# Mutating a minibinder against TrmO

The target was tRNA (N6-threonylcarbamoyladenosine(37)-N6)-methyltransferase TrmO.

Target sequence: MKLYQIGTAYRSKEEMMRIEIYPRYAKGLDGIERLKKIYVLYWMHRLNEEDRKTLRAHPRGNKASPLTGVFALRSPMRPNPIGLTCVELVKRENNNLFVKGLDALDGSPVIDIKSG

Starting binder: NKDDELIRKRFSKIMSELAKEGKEEDMKVTTRQLYSSLGDSDGLTEEDINKVVKDFLETGKIDFEYLYSR

Predicted structure:
């Protein structure tokens, strides 16, 4: 199984992020401007291979809460550290999407985009 | 337990890296990610996040007890 990085998310002005879609995927953006919201799937690239072995956690680190499997949580440490966020699509400029509400780090690899 | 220790260690390292790079907005994102385990939590204010980031810049440590109690 193989994932393709389709672009990169960069921090931008006015609490936005700019998602640069690589030219080879640019046709996949056709019609996206009609959407007010999109889902962004991105890679949490600062985690390492050890972090991907995590299968359980206490919600919010609270030892009084039950030890819970990561698939019942949204914790970043998991076998595939994919972030999933519904964001506001503010505008498109060529292969650049400007969004509000993306909780990704500057330089995060973008894996996929879906209609919101 | 070991899973909690790994989470704390990794996020402290990421915060340290971001601080060295001068990426304070990314430190705020990291703080929010550490707080949110269910994805629909909205209990963390901008003021809370700013405090965690400020404390890290001053001490080199994340106040996990403060953050998780929010």
């Amino acid at each position: 199984m193989k994932l393709y990085q389709i672009g990169t998310a960069y921090r931008s002005k006015e609490e936005m992020m700019r998602i640069e879609i690589y030219p080879r995927y640019a046709k996949g953006l056709d019609g996206i401007e009609r959407l007010k919201k999109i889902y962004v799937l991105y890679w949490m690239h600062r985690l390492n291979e050890e972090d991907r072995k995590t299968l359980r956690a206490h919600p919010r680190g609270n030892k009084a809460s039950p030890l819970t499997g990561v698939f019942a949580l949204r914790s970043p440490m998991r076998p595939n550290p994919i972030g999933l966020t519904c964001v506001e699509l503010v505008k498109r400029e060529n292969n650049n999407l400007f969004v509000k509400g993306l909780d990704a780090l500057d330089g995060s690899p973008v894996i996929d985009i879906k209609s919101g | 337990n070991k899973d909690d220790e790994l989470i704390r260690k990794r996020f402290s390292k990421i915060m340290s890296e971001l601080a060295k790079e001068g990426k304070e907005e990314d430190m705020k994102v990291t703080t929010r990610q550490l707080y949110s385990s269910l994805g629909d939590s909205d209990g963390l204010t901008e003021e809370d996040i700013n405090k965690v980031v400020k404390d890290f810049l001053e001490t080199g440590k994340i106040d996990f007890e403060y953050l998780y109690s929010r």

All structures and changes in binding described here were predicted by computer, and none was measured at the bench.

## The target's loops around R60 and L105

Step 1 changed the starting binder, the first template, by E17→K/E21→G/E25→P/Y68→W. Its predicted hold on the target became far looser. Binder E17 and E21 had formed salt bridges with target R46, binder E25 had rested on target R11, and binder Y68 on target R60 and G61. The variant could not be placed reliably, so its contacts were unknown. Losing the acids may have hurt, as may putting glycine and proline into helices.

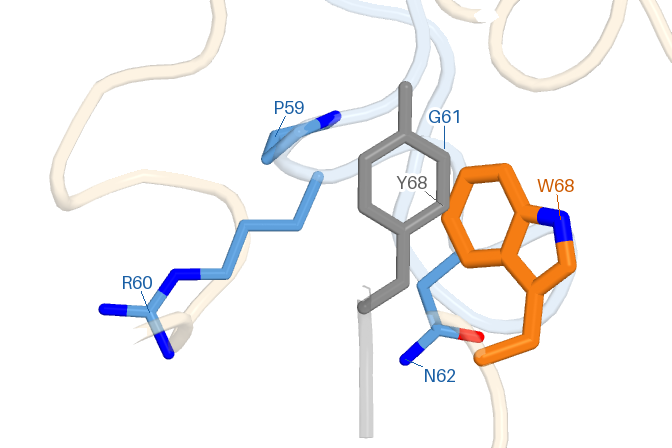
Y68→W near target P59, R60, G61 and N62, with the variant laid onto the template's pose, the old side chain gray, the new one orange and the target's residues blue. These views use one predicted model apiece and draw its polar contacts as dashes; the description keeps to bonds found in a majority of the models.

Under R8→Q/I14→L/V29→Q/Y35→Q, in step 2, the predicted affinity moved sharply downward. Binder V29 had packed against target D103, A104 and L105, binder I14 against target R46, and binder Y35 had hydrogen-bonded to target R60. Binder R8 had only grazed the target. No dependable pose emerged. A polar glutamine might fill the valine's niche poorly, but that mutation was not tested alone.

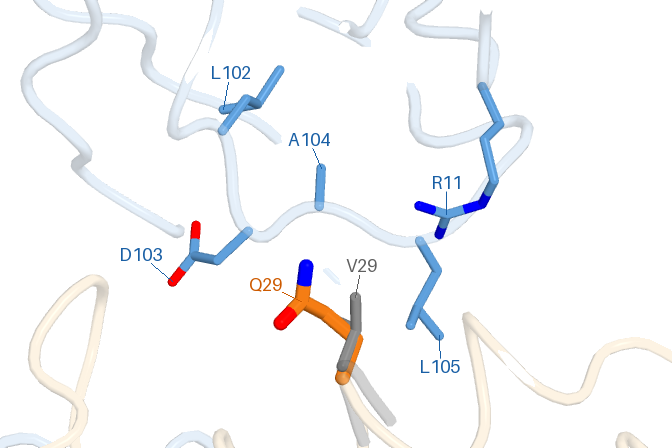
V29→Q beside target R11 and the stretch from L102 to L105.

Upon N1→K/D4→S/I7→Y/R10→Y, in step 3, the complex was predicted to form less readily. Binder S4 gained a hydrogen bond to the backbone of target G61, and binder Y7 reached target A57, R60 and G61. However, replacing binder R10 removed its salt bridge with target D51 and its hydrogen bond to target N48, while binder position 1 lost its hydrogen bond to target H58. The new contacts apparently did not repay those losses.

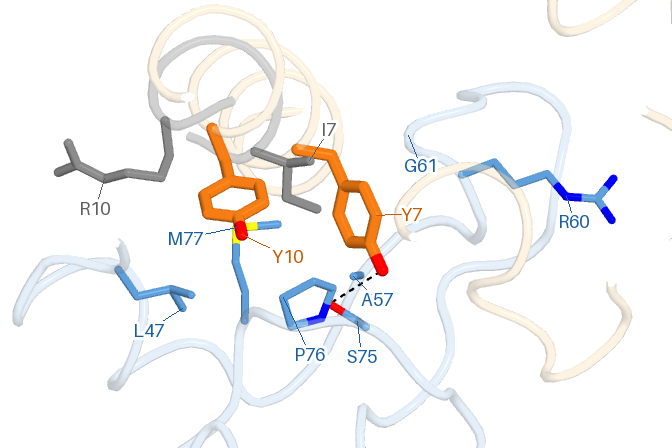
R10→Y and I7→Y among target L47, A57, R60, G61, P76 and M77.

The change in step 4 was V29→I/S41→D, and the modelled hold was neither tighter nor looser. Binder I29 still lay against target D103 and L105, though no longer A104, and binder D41 gave up the serine's hydrogen bond to target R60. Isoleucine branches at the beta carbon as valine does, which may have made it an acceptable substitute. The template stayed as it was.

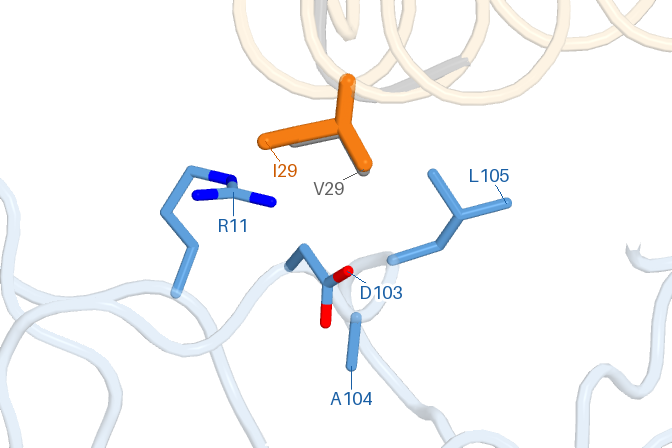
V29→I with target R11, D103, A104 and L105.

Under the mutations of step 5, D3→Y/V29→M/G39→E/Y68→W, the computed affinity moved downward. Binder D3 and G39 had made little or no contact, whereas binder V29 and Y68 had both leaned on target loops. That made the flexible methionine and bulky tryptophan natural suspects, but the pose was too uncertain to show what either did.

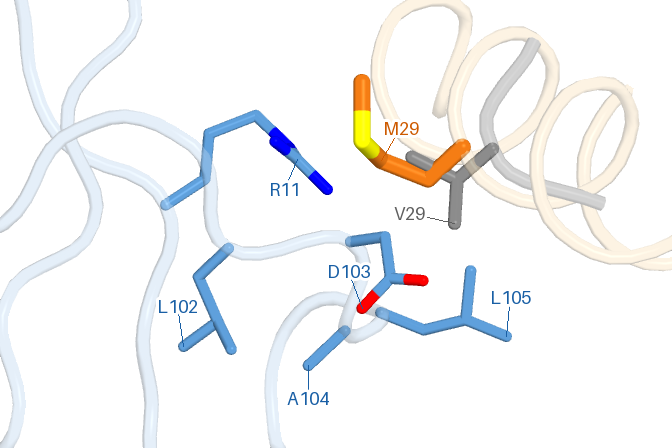
V29→M next to target R11, L102, D103, A104 and L105.

Upon D3→L/I7→L/V29→L/R70→E, in step 6, the modelled complex formed far less readily. Binder I7 had touched target M77 and binder V29 had sat against target D103 to L105, while binder D3 and R70 were peripheral. Leucine keeps the hydrophobic character of isoleucine and valine but branches farther out, so shape may have mattered. With no trustworthy pose, the contacts could not confirm this.

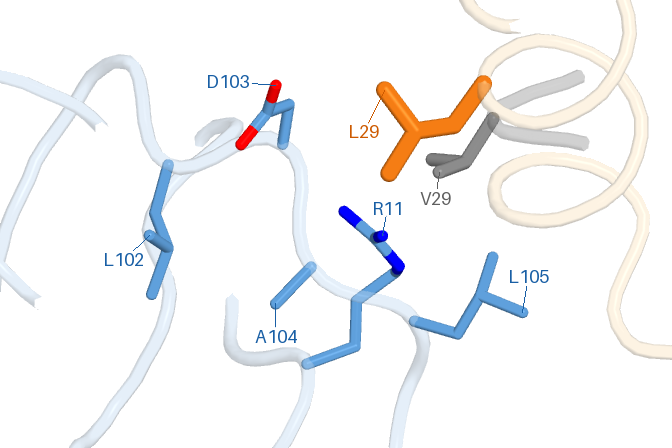
V29→L alongside target R11 and L102 through L105.

## The target's P59–N62 loop and P76–M77 patch

Step 7 introduced L6→Y/L34→F/L38→F/Y68→Q, and the predicted hold on the target grew tighter. Binder Y6 kept the leucine's packing on target E50 and M77 and added packing and a hydrogen bond with target D51. Binder F34 reached target P76 and M77, where leucine had made no steady contact, and binder F38 settled on target P59. Binder Q68 hydrogen-bonded to the backbone of target G61.

Aromatic rings pack well against proline and methionine, which plausibly helped, although no single mutation could be credited. All four were carried forward in the new template.

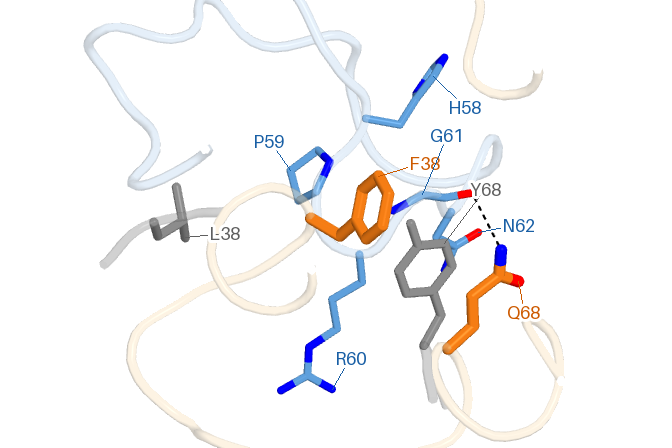
L38→F and Y68→Q by target H58 through N62, with the earlier binder laid onto the new pose.

Under R32→D/Q68→D, in step 8, the predicted affinity hardly moved. Binder D32 lost the arginine's packing on target D103, and the shorter binder D68 only brushed target G61 and N62, without the backbone hydrogen bond. These contacts therefore seemed dispensable. Neither mutation was kept.

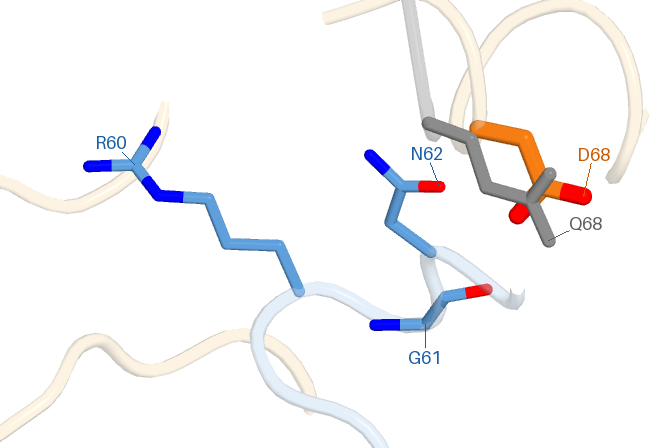
Q68→D near target R60, G61 and N62.

## The target's charged side chains and their surroundings

Upon E17→K/E21→K, in step 9, the complex was expected to form far less readily. Both binder glutamates had made salt bridges with target R46. Now binder K17 had no steady partner, and binder K21 put a positive charge close to that arginine. With nothing else mutated, this was good evidence that target R46 favored acidic neighbors, though it did not separate the two positions.

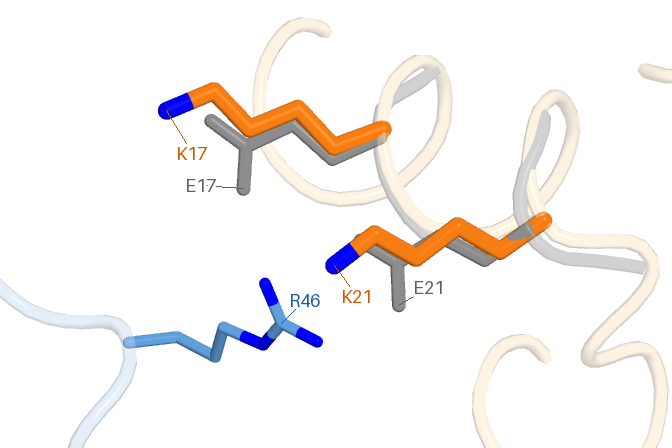
E21→K and E17→K around target R46.

The change in step 10 was D4→L/R8→S/D26→Y/S36→Q, and the computed hold became much looser. Binder D26 had formed a salt bridge with target R11 and a hydrogen bond to the backbone of target D106. Binder D4 had rested on target H58, while binder R8 and S36 scarcely met the target. Losing the carboxylate at position 26 was a likely cause, but the variant had no reliable placement in which to check this.

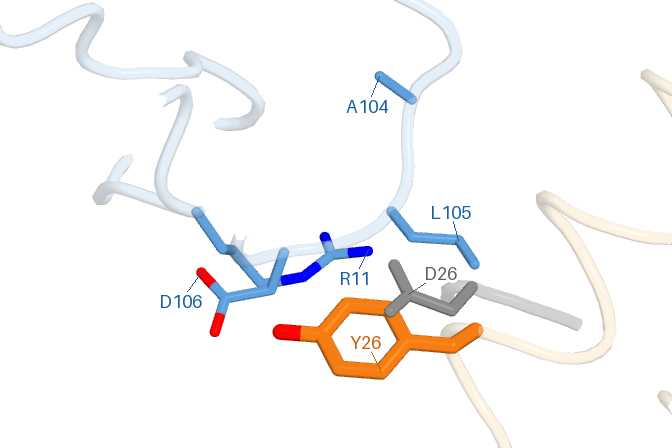
D26→Y with target R11, A104, L105 and D106.

Under K23→D/T30→L/F34→Y/F38→Q, in step 11, the modelled affinity stayed about level. Binder D23 lost the lysine's salt bridge with target D106 but also removed a like charge beside target R46, effects that may have cancelled. Binder Y34 preserved the aromatic packing on target P76 and M77, and binder Q38 lay against target R74 instead of P59. Binder L30, like the threonine, only skimmed target L105. The template was unchanged.

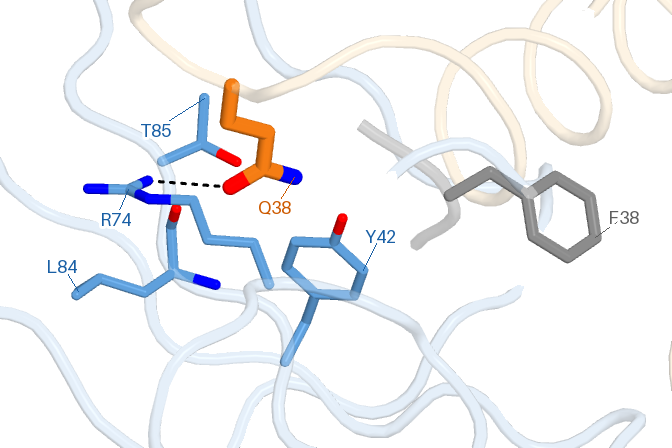
F38→Q with target Y42, R74, L84 and T85, the earlier binder being laid onto the new pose.

Upon R8→M/R10→E/D26→E/R32→Q, in step 12, the predicted complex formed much less readily. Binder E10 placed a negative charge beside target D51, where arginine had made a salt bridge. Binder E26 retained the aspartate's salt bridge and backbone hydrogen bond, binder M8 remained marginal, and binder Q32 lost a contact that had seemed expendable in step 8. The charge reversal at position 10 was thus the most plausible cause.

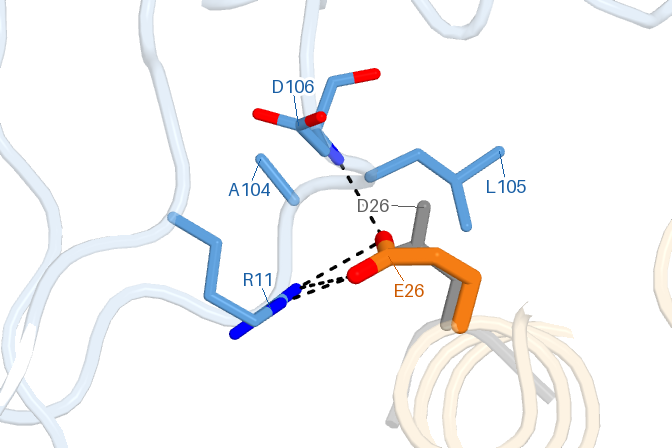
D26→E beside target R11, A104, L105 and D106.

Step 13 brought L18→Y/D26→V, and the predicted hold was far looser. Binder L18 had packed on target R46, and valine could reproduce neither the salt bridge of binder D26 with target R11 nor its hydrogen bond to target D106. The pose was unresolved. The result agreed with step 10 in suggesting a need for an acid at position 26, although the larger tyrosine might also have interfered.

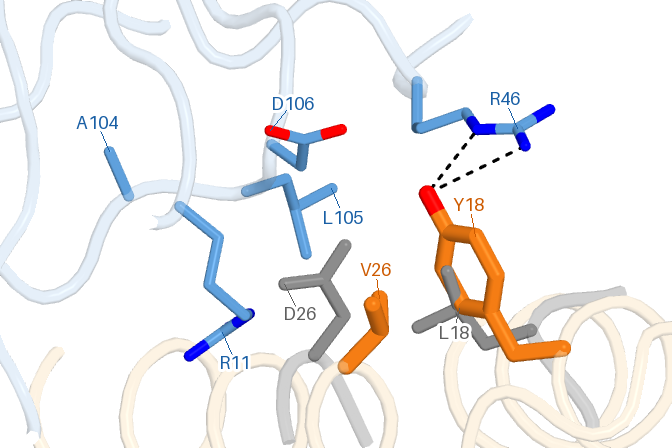
D26→V and L18→Y among target R11, R46, A104, L105 and D106.

## The surfaces around target M77 and L105

Under Y6→N/I7→Y/E17→Y/T30→M, in step 14, the computed affinity fell steeply. Binder N6 lost the tyrosine's contacts with target E50, D51 and M77, and binder Y17 touched target R46 without a salt bridge. Binder Y7 and M30 found no new partners. Giving up both aromatic packing and a charge pair probably explained the fall.

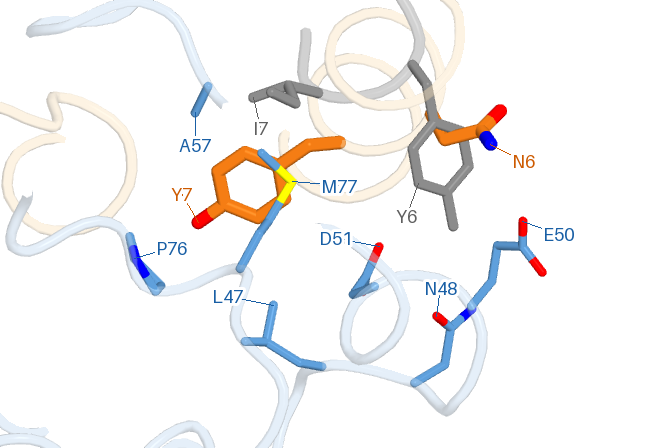
I7→Y and Y6→N near target L47, E50, D51, P76 and M77.

Upon L18→W/F34→K, in step 15, the complex was predicted to form far less readily. Binder W18 reached target L105 as well as R46, but binder K34 made only glancing contacts in place of the ring's packing on target P76 and M77. Elsewhere, binder Y6 lost contact with target M77, and binder E21 lost its salt bridge with target R46. Either a charge on the nonpolar patch or tryptophan's bulk near that arginine could have been responsible.

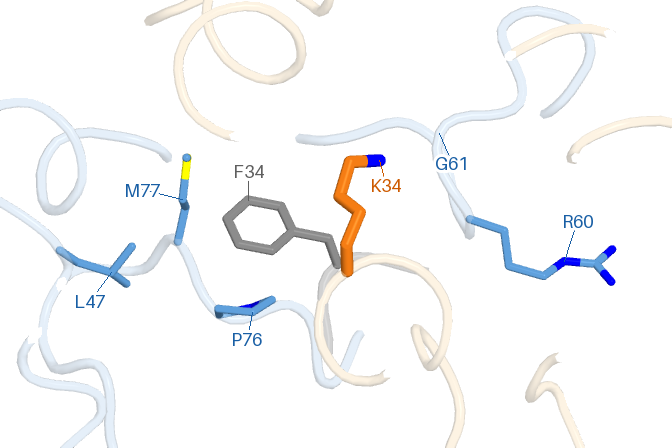
F34→K with target L47, R60, G61, P76 and M77.

The change in step 16 was L18→I/T30→L, and the modelled hold became tighter. Binder I18 kept contact with target R46 and added L105, which binder L30 now also packed against. Farther away, binder Y6 and S37 gained hydrogen bonds to the backbones of target D51 and R60, respectively. Better hydrophobic cover of target L105 was a reasonable explanation. Since T30→L had brought no net gain among the mutations of step 11, any benefit from it may have depended on its neighbors. Both mutations entered the template.

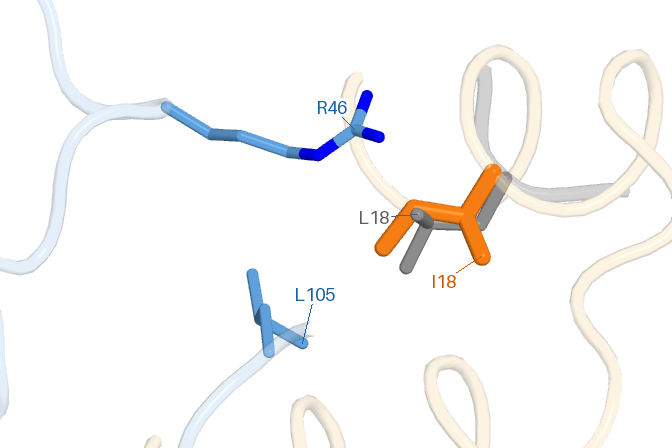
L18→I with target R46 and L105.

## The interface as a whole

The best design came from step 16 and carried L6→Y/L18→I/T30→L/L34→F/L38→F/Y68→Q. It was predicted to bind far better than the starting binder.

Final binder: NKDDEYIRKRFSKIMSEIAKEGKEEDMKVLTRQFYSSFGDSDGLTEEDINKVVKDFLETGKIDFEYLQSR

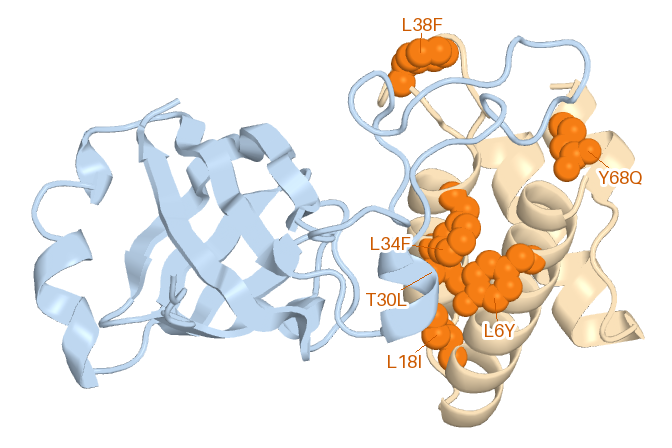
The whole final complex, with the target pale blue, the binder pale orange and the side chains that differ from the start shown as orange spheres.

The predictions favored a binder that matched the target's charges. That meant glutamates at binder positions 17 and 21 for target R46, arginine at 10 for target D51, and an acid at 26 for target R11 and the backbone of target D106. The glutamate pair had the most direct support, while the other preferences were inferred from mixed sets of mutations.

They also favored aromatic rings at binder positions 6 and 34 around target M77, with tyrosine at 6 able to hydrogen-bond to target D51, and either phenylalanine or tyrosine at 34. Around target L105, medium-sized aliphatic side chains fared best: isoleucine at binder position 18, valine or isoleucine at 29, and leucine at 30. Binder positions 23, 32, 38, 41 and 68 seemed more forgiving.

The changes to avoid, by these predictions, were charge reversals at binder positions 10, 17 and 21, loss of the acid at 26, and replacement of the ring at 6 or 34 by a small polar or charged side chain. Large aromatics at 18, and side chains without beta branching at 29, appeared only in designs predicted to bind more weakly.